# Designing a minibinder for a DUF563 domain-containing protein

The target is a DUF563 domain-containing protein from an Actinomycetota bacterium.

Target sequence: MTFGHWLTEELVSLYVHEMSGFTGKYVIDDRHGEGLPSFVNESLVLLGIGDDRLITKLNGPTRFRSVTYAPVITHDFAAVYPDVYLGYREWMYAAAGVSEPTGGRRIWLARDQRLSGGRSGLINEDEVRELIERHGFEIEDPGQLPFADQIRMMADVSVWAGAHGSAARNALFMPRRSTVIECFSPYLANKSNSAYFRLLQHDYRMIMMETAYDDYPWGVEVFVDIEHLALILDGLDND

Starting binder: MSEKEEKKLLKELKEIRKLVKKLEKKKQSGKYSPTDIPFDALDIVQMLKEVFESSDGNKKVRKEIKKILKELQKVL

A model of the two together, with the target as the first chain:
Amino acid sequence: MTFGHWLTEELVSLYVHEMSGFTGKYVIDDRHGEGLPSFVNESLVLLGIGDDRLITKLNGPTRFRSVTYAPVITHDFAAVYPDVYLGYREWMYAAAGVSEPTGGRRIWLARDQRLSGGRSGLINEDEVRELIERHGFEIEDPGQLPFADQIRMMADVSVWAGAHGSAARNALFMPRRSTVIECFSPYLANKSNSAYFRLLQHDYRMIMMETAYDDYPWGVEVFVDIEHLALILDGLDND
Amino acid sequence: MSEKEEKKLLKELKEIRKLVKKLEKKKQSGKYSPTDIPFDALDIVQMLKEVFESSDGNKKVRKEIKKILKELQKVL
């Protein structure tokens, strides 16, 4: 279970149950006894879902008095049920103490390479840093923030940029019609984040990252097209 | 990979390349919202990813995918 799947799929299902008046227990996989990820525990605490509402270990066949299911929620669900996702967004804002998303900040998503499994990062990272800092970007690592602070931060963000990943689903909590700049590796790219950009009518820009290799395996070093990024950022400053 | 399977994938890549050329023409026309280009490009990337996953390491297919990606990059 990844942060992006938790944020936009599992937690949305929990929202639907809570809004229906469900008071029973949730079954959440503890990943073979490893314990729940911090973003799971922090979000449940934020929403007032205590341990008495959780079943995290099933040690064999288990009989339940009754079971309630939500439909399987996928990233496409935001395209089909936009009002559910907009209500979920407002629910999370209320829990995090956000009364109105105001924007104004420009954030580049930094990734801790240890958290990314040692996969190669951006080879021309220093050039990218120099460029984005000249354009007023702050560099943030969402993995270093408590869950509620990620929501609060995104409510203040008008321009989000970074490599494609599950953390880009935080764009759900940006002000409507904000700007999103995604840097893609073609072989890792998918449309899973685009539903949230469409839902909020974000101005979406794509930068294709390049490798020098004929074979595009996981972890190959990549470059951001600096000229393309500069063109986009200059355009934003003149708007 | 059989010679027949290789030819099938290369034929699919020729059709995908036509989509890249169509996207380039849309961008040049000025009748297209700048934000719509990335969404159409993602469809093309997904098609290329599916061909790549089917290529089973075939070097000829992978080279052609790289060429199409370079052409798409120039459109973006």
């Amino acid at each position: 279970m990844t942060f992006g799947h938790w944020l936009t799929e599992e937690l949305v299902s929990l929202y639907v149950h809570e809004m229906s008046g469900f008071t029973g227990k949730y079954v959440i996989d503890d990943r073979h006894g490893e314990g729940l990820p911090s973003f799971v525990n922090e979000s449940l605490v934020l929403l007032g879902i205590g341990d008495d509402r959780l079943i995290t270990k099933l040690n064999g066949p288990t009989r339940f008095r009754s079971v309630t299911y939500a439909p399987v929620i996928t990233h496409d669900f935001a395209a089909v049920y936009p009002d559910v996702y907009l209500g979920y967004r407002e629910w999370m804002y209320a829990a995090a103490g956000v009364s109105e998303p105001t924007g104004g900040r420009r954030i580049w998503l930094a990734r801790d390479q240890r958290l990314s499994g040692g996969r190669s990062g951006l080879i021309n990272e220093d050039e990218v840093r120099e460029l984005i800092e000249r354009h007023g970007f702050e560099i943030e690592d969402p993995g270093q923030l408590p869950f509620a602070d990620q929501i609060r931060m995104m409510a203040d963000v008008s321009v989000w940029a970074g490599a494609h990943g599950s953390a880009a689903r935080n764009a759900l909590f940006m002000p409507r019609r904000s700007t999103v700049i995604e840097c893609f590796s073609p072989y890792l790219a998918n449309k899973s984040n685009s539903a949230y950009f469409r839902l909020l009518q974000h101005d979406y820009r794509m930068i294709m990252m390049e490798t020098a290799y004929d074979d595009y395996p996981w972890g190959v070093e990549v470059f951001v097209d600096i000229e393309h990024l500069a063109l986009i950022l200059d355009g934003l400053d003149n708007d | 990979m059989s010679e027949k399977e290789e030819k099938k994938l290369l034929k699919e890549l020729k059709e995908i390349r036509k989509l890249v050329k169509k996207l380039e023409k849309k961008k040049q026309s000025g009748k297209y919202s700048p934000t719509d280009i990335p969404f159409d490009a993602l469809d093309i990337v997904q098609m290329l990813k599916e061909v790549f996953e089917s290529s089973d390491g075939n070097k000829k297919v992978r080279k052609e995918i790289k060429k199409i990606l370079k052409e798409l990059q120039k459109v973006l």

Every structure and outcome here is a computed prediction of the interface, and none is a laboratory measurement.

## 1. What do Val45→Phe and Gln46→Glu do together?

The starting binder is the first reference, the best design so far. On its second helix, Val45 rests against the target's Pro186, while Gln46 grazes the target's Ala189 and Asn190.

The pair is predicted to bind better and becomes the reference. Phe45 extends to the target's Ala189, Met206 and Met208, and Glu46 meets Asn190 and Lys191, hydrogen-bonding to the lysine's backbone. Added nonpolar contact and the polar link could each help.

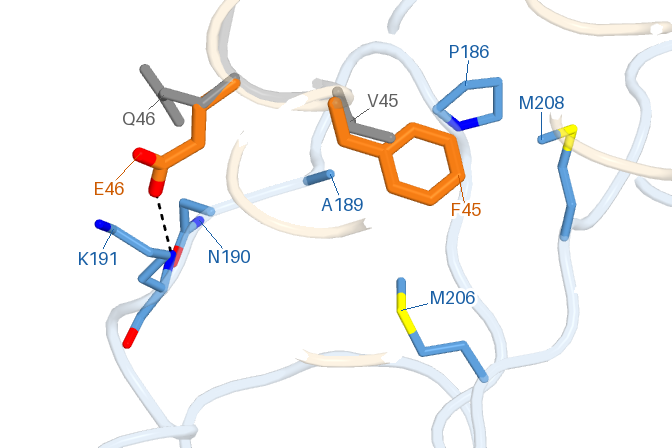
Val45→Phe and Gln46→Glu near the target's Pro186, Lys191 and Met206, with old side chains gray, new ones orange and target residues blue. Only one of the repeated predictions is pictured each time, with dashes for its possible hydrogen bonds; the description keeps to bonds found in a majority of the models.

## 2. What does Gln73→Lys change?

Gln73, on the binder's third helix, touches the target's Met208 and hydrogen-bonds to its Glu210 and Asp225.

Predicted binding is about the same, and the reference stays. Lys73 forms salt bridges with both acids, but these replace existing hydrogen bonds, so the net gain may be negligible.

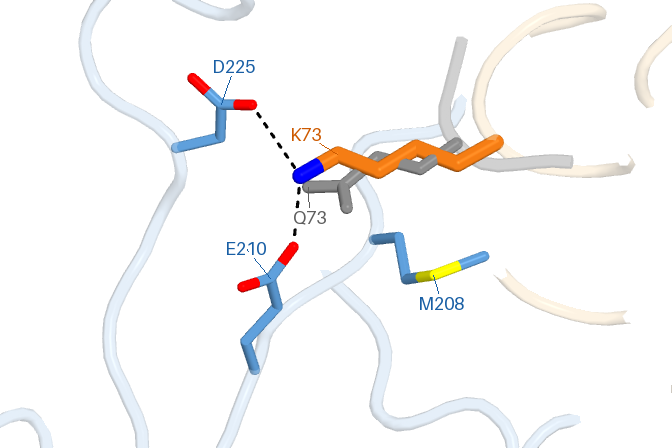
Gln73→Lys beside the target's Met208, Glu210 and Asp225.

## 3. What if Lys49→Ser accompanies Gln73→Lys?

The binder's Lys49, on the second helix, leans on Tyr187 in a target loop. Gln73 still bonds to the target's Glu210 and Asp225.

This design is predicted to bind better, and both mutations carry forward. Ser49 nestles against the target's Leu188 and Ala189 and hydrogen-bonds to the backbone of Tyr187 and Ala189, while Lys73 again pairs with the acids. Since Lys73 alone made little difference, serine is the likelier cause, perhaps because its short side chain lets the loop come close.

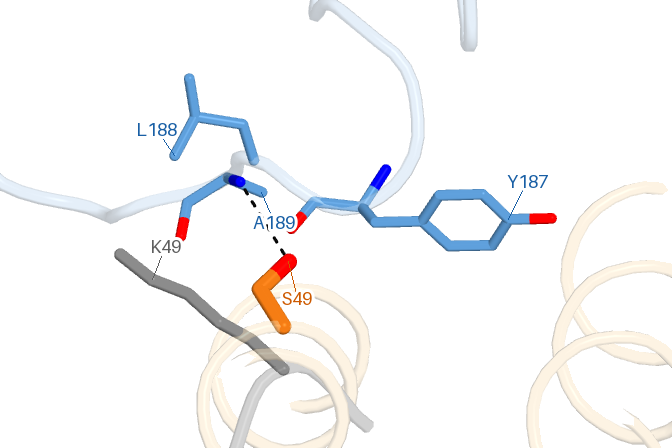
Lys49→Ser beside the target's Tyr187, Leu188 and Ala189.

## 4. How does Leu42→Thr fare?

Leu42, on the binder's second helix, sits among the target's Phe184, Lys191, Tyr204 and Met206.

The model predicts worse binding, so leucine stays. Thr42 keeps Tyr204 and Met206 but loses Phe184 and Lys191. Shorter and more polar, it probably fills this largely nonpolar site less well.

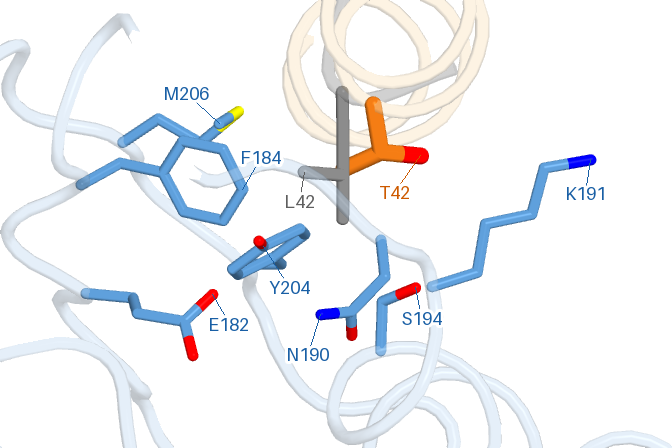
Leu42→Thr among the target's Phe184, Lys191, Tyr204 and Met206.

## 5. What comes of Pro38→Met with Phe39→Lys?

Near the start of the binder's second helix, Pro38 touches the target's Tyr204. Phe39 lies against the target's Ser194, Phe197, Arg198 and Tyr204.

Together they are predicted to bind worse, and neither is kept. Met38 adds contact with the target's Arg205 and Met206, but Lys39 retains only Arg198, a like charge. Losing the aromatic ring plausibly outweighs any gain, though neither mutation is tested alone.

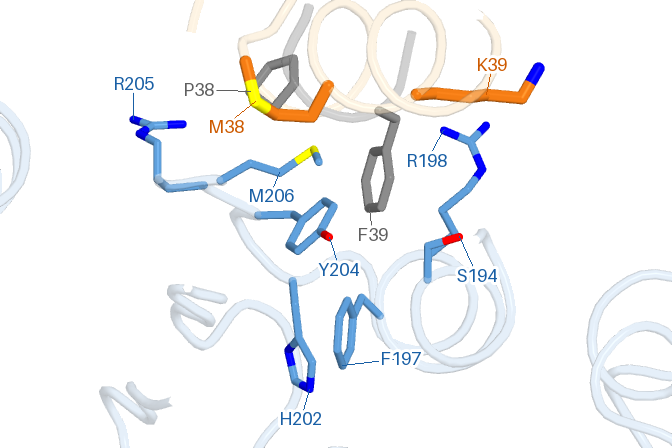
Pro38→Met and Phe39→Lys near the target's Phe197, Arg198, Tyr204 and Met206.

## 6. What about Glu46→Lys and Phe52→Leu?

The binder's Glu46 contacts the target's Ala189, Asn190 and Lys191, including the lysine's backbone. Farther along the helix, Phe52 touches the target's Tyr187 and Tyr216.

The design is predicted to bind far worse and is set aside. Lys46 makes no lasting contact, Leu52 keeps only Tyr187, and the binder's Ser49 loses its hold on the target's Leu188 and Ala189. A loosened grip along this loop may explain the drop.

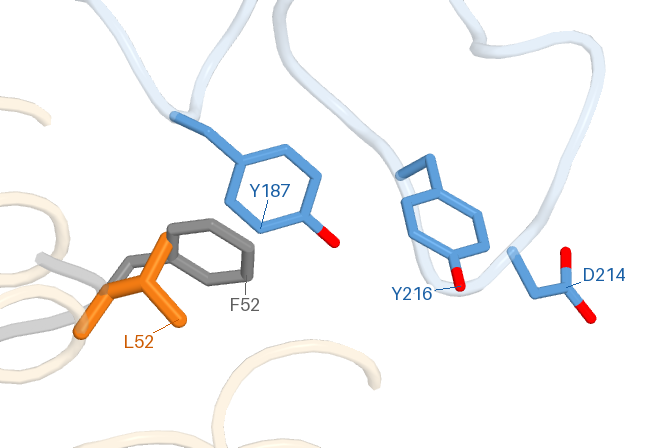
Phe52→Leu near the target's Tyr187, Asp214 and Tyr216.

## 7. How do Phe39→Tyr and Lys66→His affect binding?

The binder's Phe39 lies between the target's helix at Phe197 and its strand at Tyr204. Lys66, on the binder's third helix, touches the target's Tyr187 and forms a salt bridge with Asp214.

Binding is predicted to be worse, leaving the reference unchanged. Tyr39 keeps the ring's contacts and adds hydrogen bonds to the target's backbone at Arg198 and His202. His66 hydrogen-bonds to Tyr187 but gives up Asp214. That lost attraction is a possible cause, though tyrosine may share the blame.

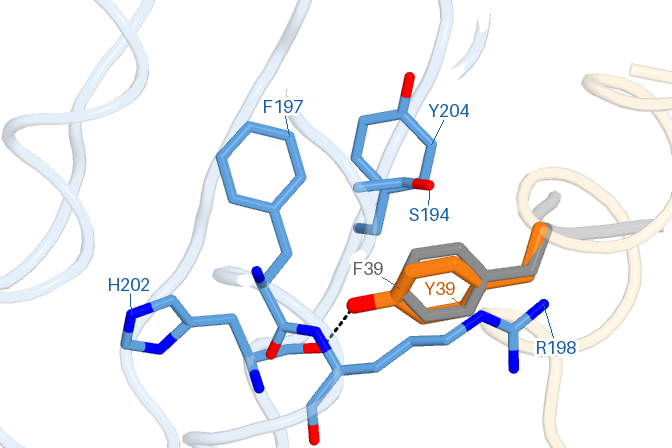
Phe39→Tyr among the target's Phe197, Arg198, His202 and Tyr204.

## 8. What happens with Phe39→Trp and Leu42→Met?

The binder's Phe39 and Leu42, a helical turn apart, both touch the target's Tyr204. Phe39 also reaches the target's Phe197, and Leu42 its Phe184.

This combination is predicted to bind worse and is dropped. Trp39 shifts toward the target's Lys191 and Ala195, and Met42 toward Ala189 and Asn190. Both lose their aromatic partners, which suggests that being nonpolar is not enough without a matching shape.

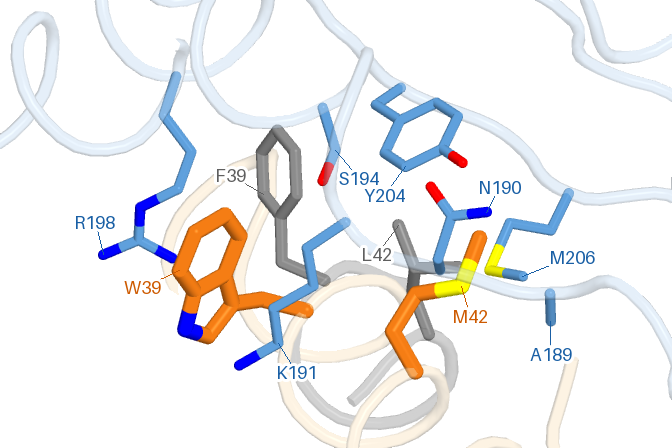
Phe39→Trp and Leu42→Met near the target's Lys191, Arg198, Tyr204 and Met206.

## 9. What follows from Leu42→Lys and Glu46→Pro?

The binder's Leu42 fills the site by the target's Phe184 and Tyr204, and Glu46 holds the target loop from Ala189 to Lys191.

Far worse binding is predicted, and the reference stands. The model cannot place this binder reliably, so its contacts are unknown. Lysine would put a charge in a nonpolar site and proline tends to disrupt a helix, so either could be responsible.

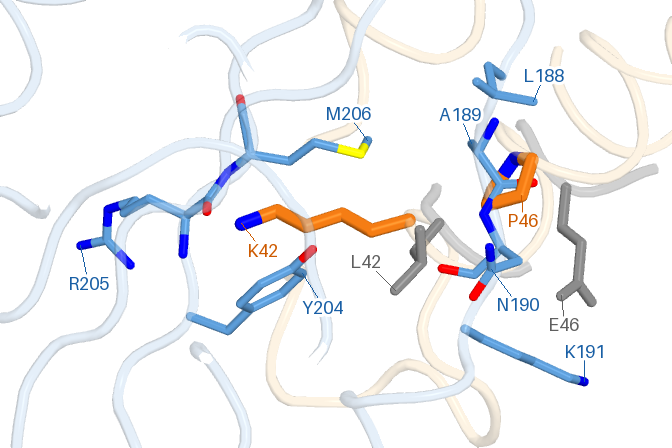
Leu42→Lys and Glu46→Pro laid onto the earlier design's pose, near the target's Lys191, Tyr204 and Met206.

## 10. What is the effect of Lys66→Glu?

The binder's Lys66 lies against the target's Tyr187 and pairs with its Asp214.

The mutant is predicted to bind worse, so lysine remains. Glu66 only brushes these residues, and the binder's Ser49 loses some loop contacts. An acid facing Asp214 probably replaces attraction with repulsion.

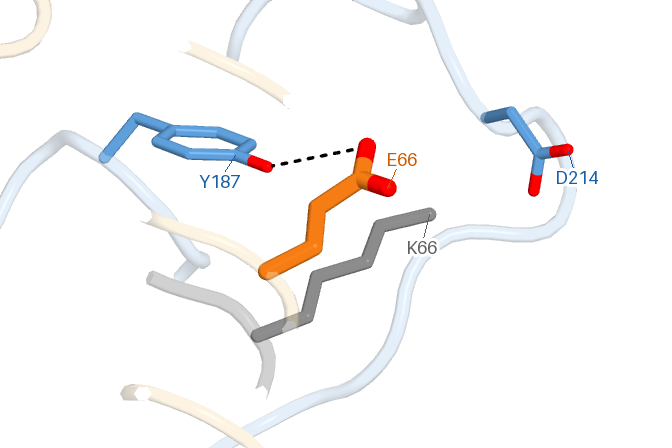
Lys66→Glu beside the target's Tyr187 and Asp214.

## 11. What does Pro38→His do?

The binder's Pro38 touches only Tyr204, on a target strand.

This design is predicted to bind far better and becomes the reference. His38 lies along the target's Tyr204, Arg205 and Met206 and hydrogen-bonds to the Met206 backbone. Nearby, the binder's Pro34 reaches Arg205, and its Thr35 gains hydrogen bonds to Asp203 and the Tyr204 backbone. Histidine seems to secure this end of the helix by satisfying an available backbone group on the strand.

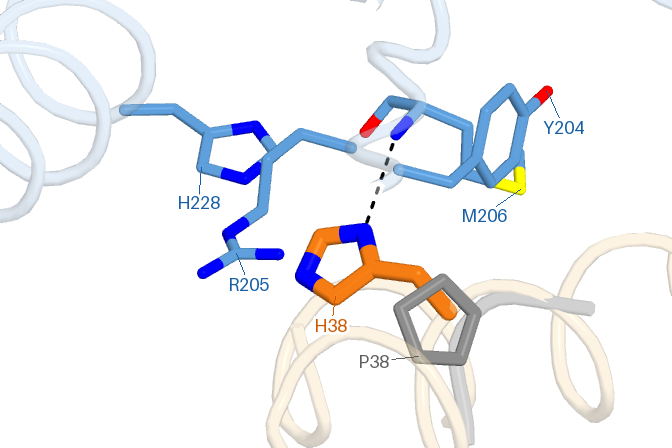
Pro38→His near the target's Tyr204, Arg205, Met206 and His228.

## 12. Where does Phe52→Met lead?

The binder's Phe52 touches the target's Tyr187 and Tyr216.

Predicted binding hardly moves, and phenylalanine stays. Met52 keeps only Tyr187, so the Tyr216 contact appears dispensable. Leucine lost the same contact in design 6, which hints that Glu46→Lys drove that decline.

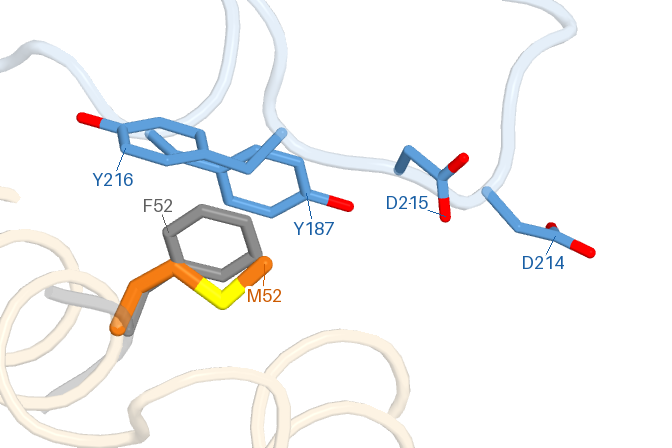
Phe52→Met near the target's Tyr187 and Tyr216.

## 13. How do Leu69→Phe and Leu72→Val fare?

On the binder's third helix, Leu69 touches the target's Tyr187, and Leu72 its Met208.

The pair is predicted to bind about as well as the reference and is not adopted. Phe69 spans Tyr187 and Met208, while Val72 has no consistent contact. The larger residue may compensate for the smaller one.

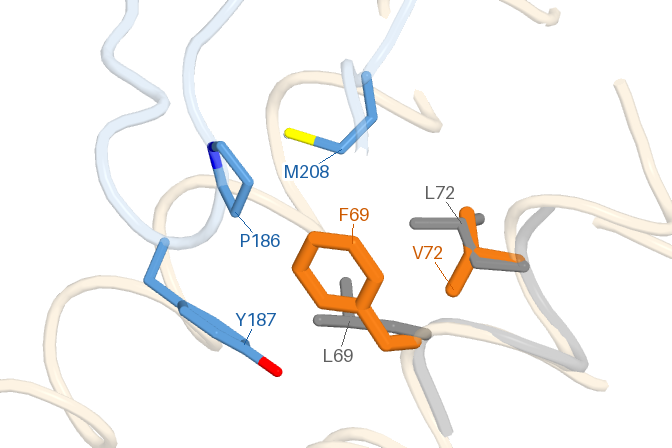
Leu69→Phe and Leu72→Val near the target's Pro186, Tyr187 and Met208.

## 14. What do Phe45→Tyr and Arg62→Gln change?

The binder's Phe45 contacts the target's Phe184, Ala189, Met206 and Met208. Arg62, on the third helix, forms a salt bridge with the target's Asp215.

The prediction is essentially unchanged, as is the reference. Tyr45 loses Phe184 but hydrogen-bonds to the target's Tyr187 backbone, while Gln62 disengages. The binder's Lys66 trades its salt bridge for a hydrogen bond to the Asp214 backbone. The new bonds may offset the losses.

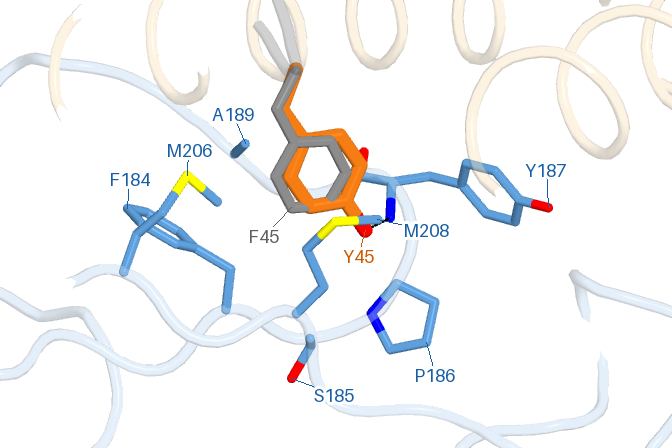
Phe45→Tyr among the target's Phe184, Tyr187, Met206 and Met208.

## 15. What if Phe39→Trp comes with Glu46→Arg?

The binder's Phe39 touches the target's Ser194, Phe197, Arg198 and Tyr204. Glu46 lies along the target loop, now with a salt bridge to Lys191 as well as the backbone bond.

No real change in binding is predicted, and neither mutation is kept. Trp39 preserves the ring's contacts, unlike in design 8, which had Met42 and lacked His38. Arg46 stays against Ala189 and Lys191 despite the like charge. Charge alone therefore seems not to explain design 6, and the contacts leave unclear why losing glutamate's bonds costs so little here.

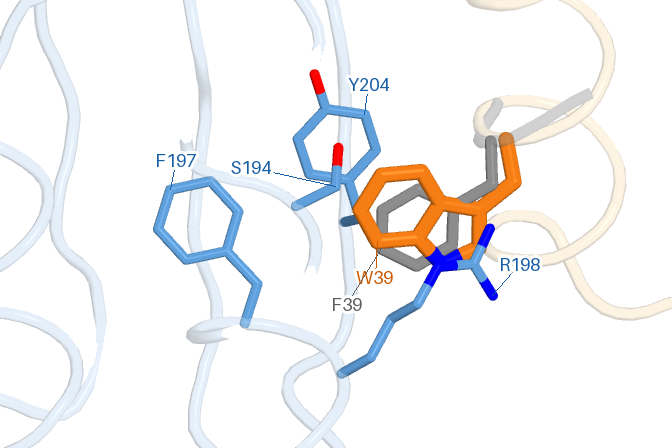
Phe39→Trp among the target's Ser194, Phe197, Arg198 and Tyr204.

## 16. What comes of His38→Val?

The binder's His38 lies along the target strand from Tyr204 to Met206, hydrogen-bonded to the Met206 backbone.

With valine the design is predicted to bind worse, so histidine stays. Val38 touches the same residues but cannot make that bond, and the binder's Thr35 loses its hydrogen bond to the target's Arg205. Polar bonding, beyond simple contact, appears to matter here.

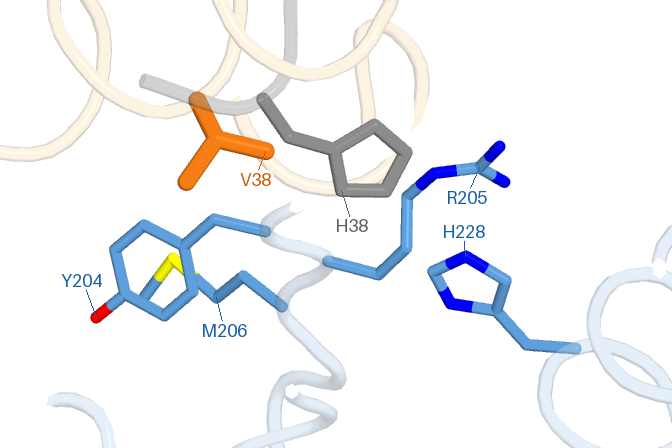
His38→Val near the target's Tyr204, Arg205, Met206 and His228.

## 17. What is the effect of Phe45→Thr?

The binder's Phe45 sits among the target's Phe184, Ala189, Met206 and Met208.

Threonine is predicted to bind about equally well, and the reference is retained. Thr45 loses Phe184 but keeps the other partners, suggesting that a ring is unnecessary here.

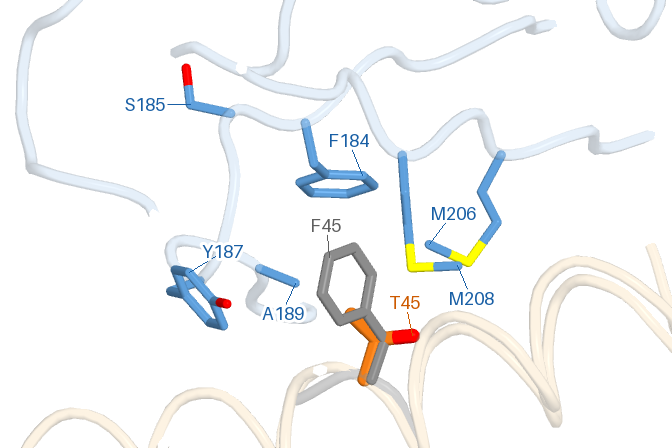
Phe45→Thr among the target's Phe184, Ala189, Met206 and Met208.

## What does this target want from a binder?

Design 11 is the best overall and is predicted to bind far better than the start, with a confidently modelled interface. It carries Pro38→His, Val45→Phe, Gln46→Glu, Lys49→Ser and Gln73→Lys.

Final binder: MSEKEEKKLLKELKEIRKLVKKLEKKKQSGKYSPTDIHFDALDIFEMLSEVFESSDGNKKVRKEIKKILKELKKVL

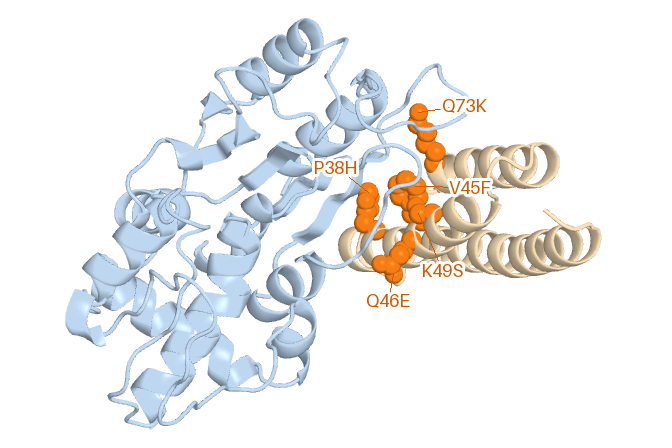
The final complex, with the target pale blue, the binder pale orange and side chains that differ from the start shown as orange spheres.

The predictions favor an interface carried by the binder's second helix. Position 38 does best with histidine, bonded to the target's Met206 backbone. Position 39 suits an aromatic ring against the target's Phe197 and Tyr204, and position 42 suits leucine against its Phe184 and Tyr204. Along the target loop from Tyr187 to Lys191, they favor a small hydrogen-bonding serine at binder position 49 and glutamate at 46, although arginine there is tolerated alongside Trp39.

On the third helix, they favor lysine at 66, facing the target's Asp214. Binder positions 45, 52, 62, 69, 72 and 73 appear more forgiving, though several were varied only in pairs.

The predictions disfavor valine at binder position 38, threonine at 42 and glutamate at 66. Lysine at 39, 42 or 46 and proline at 46 also look risky, on the weaker evidence of paired mutations.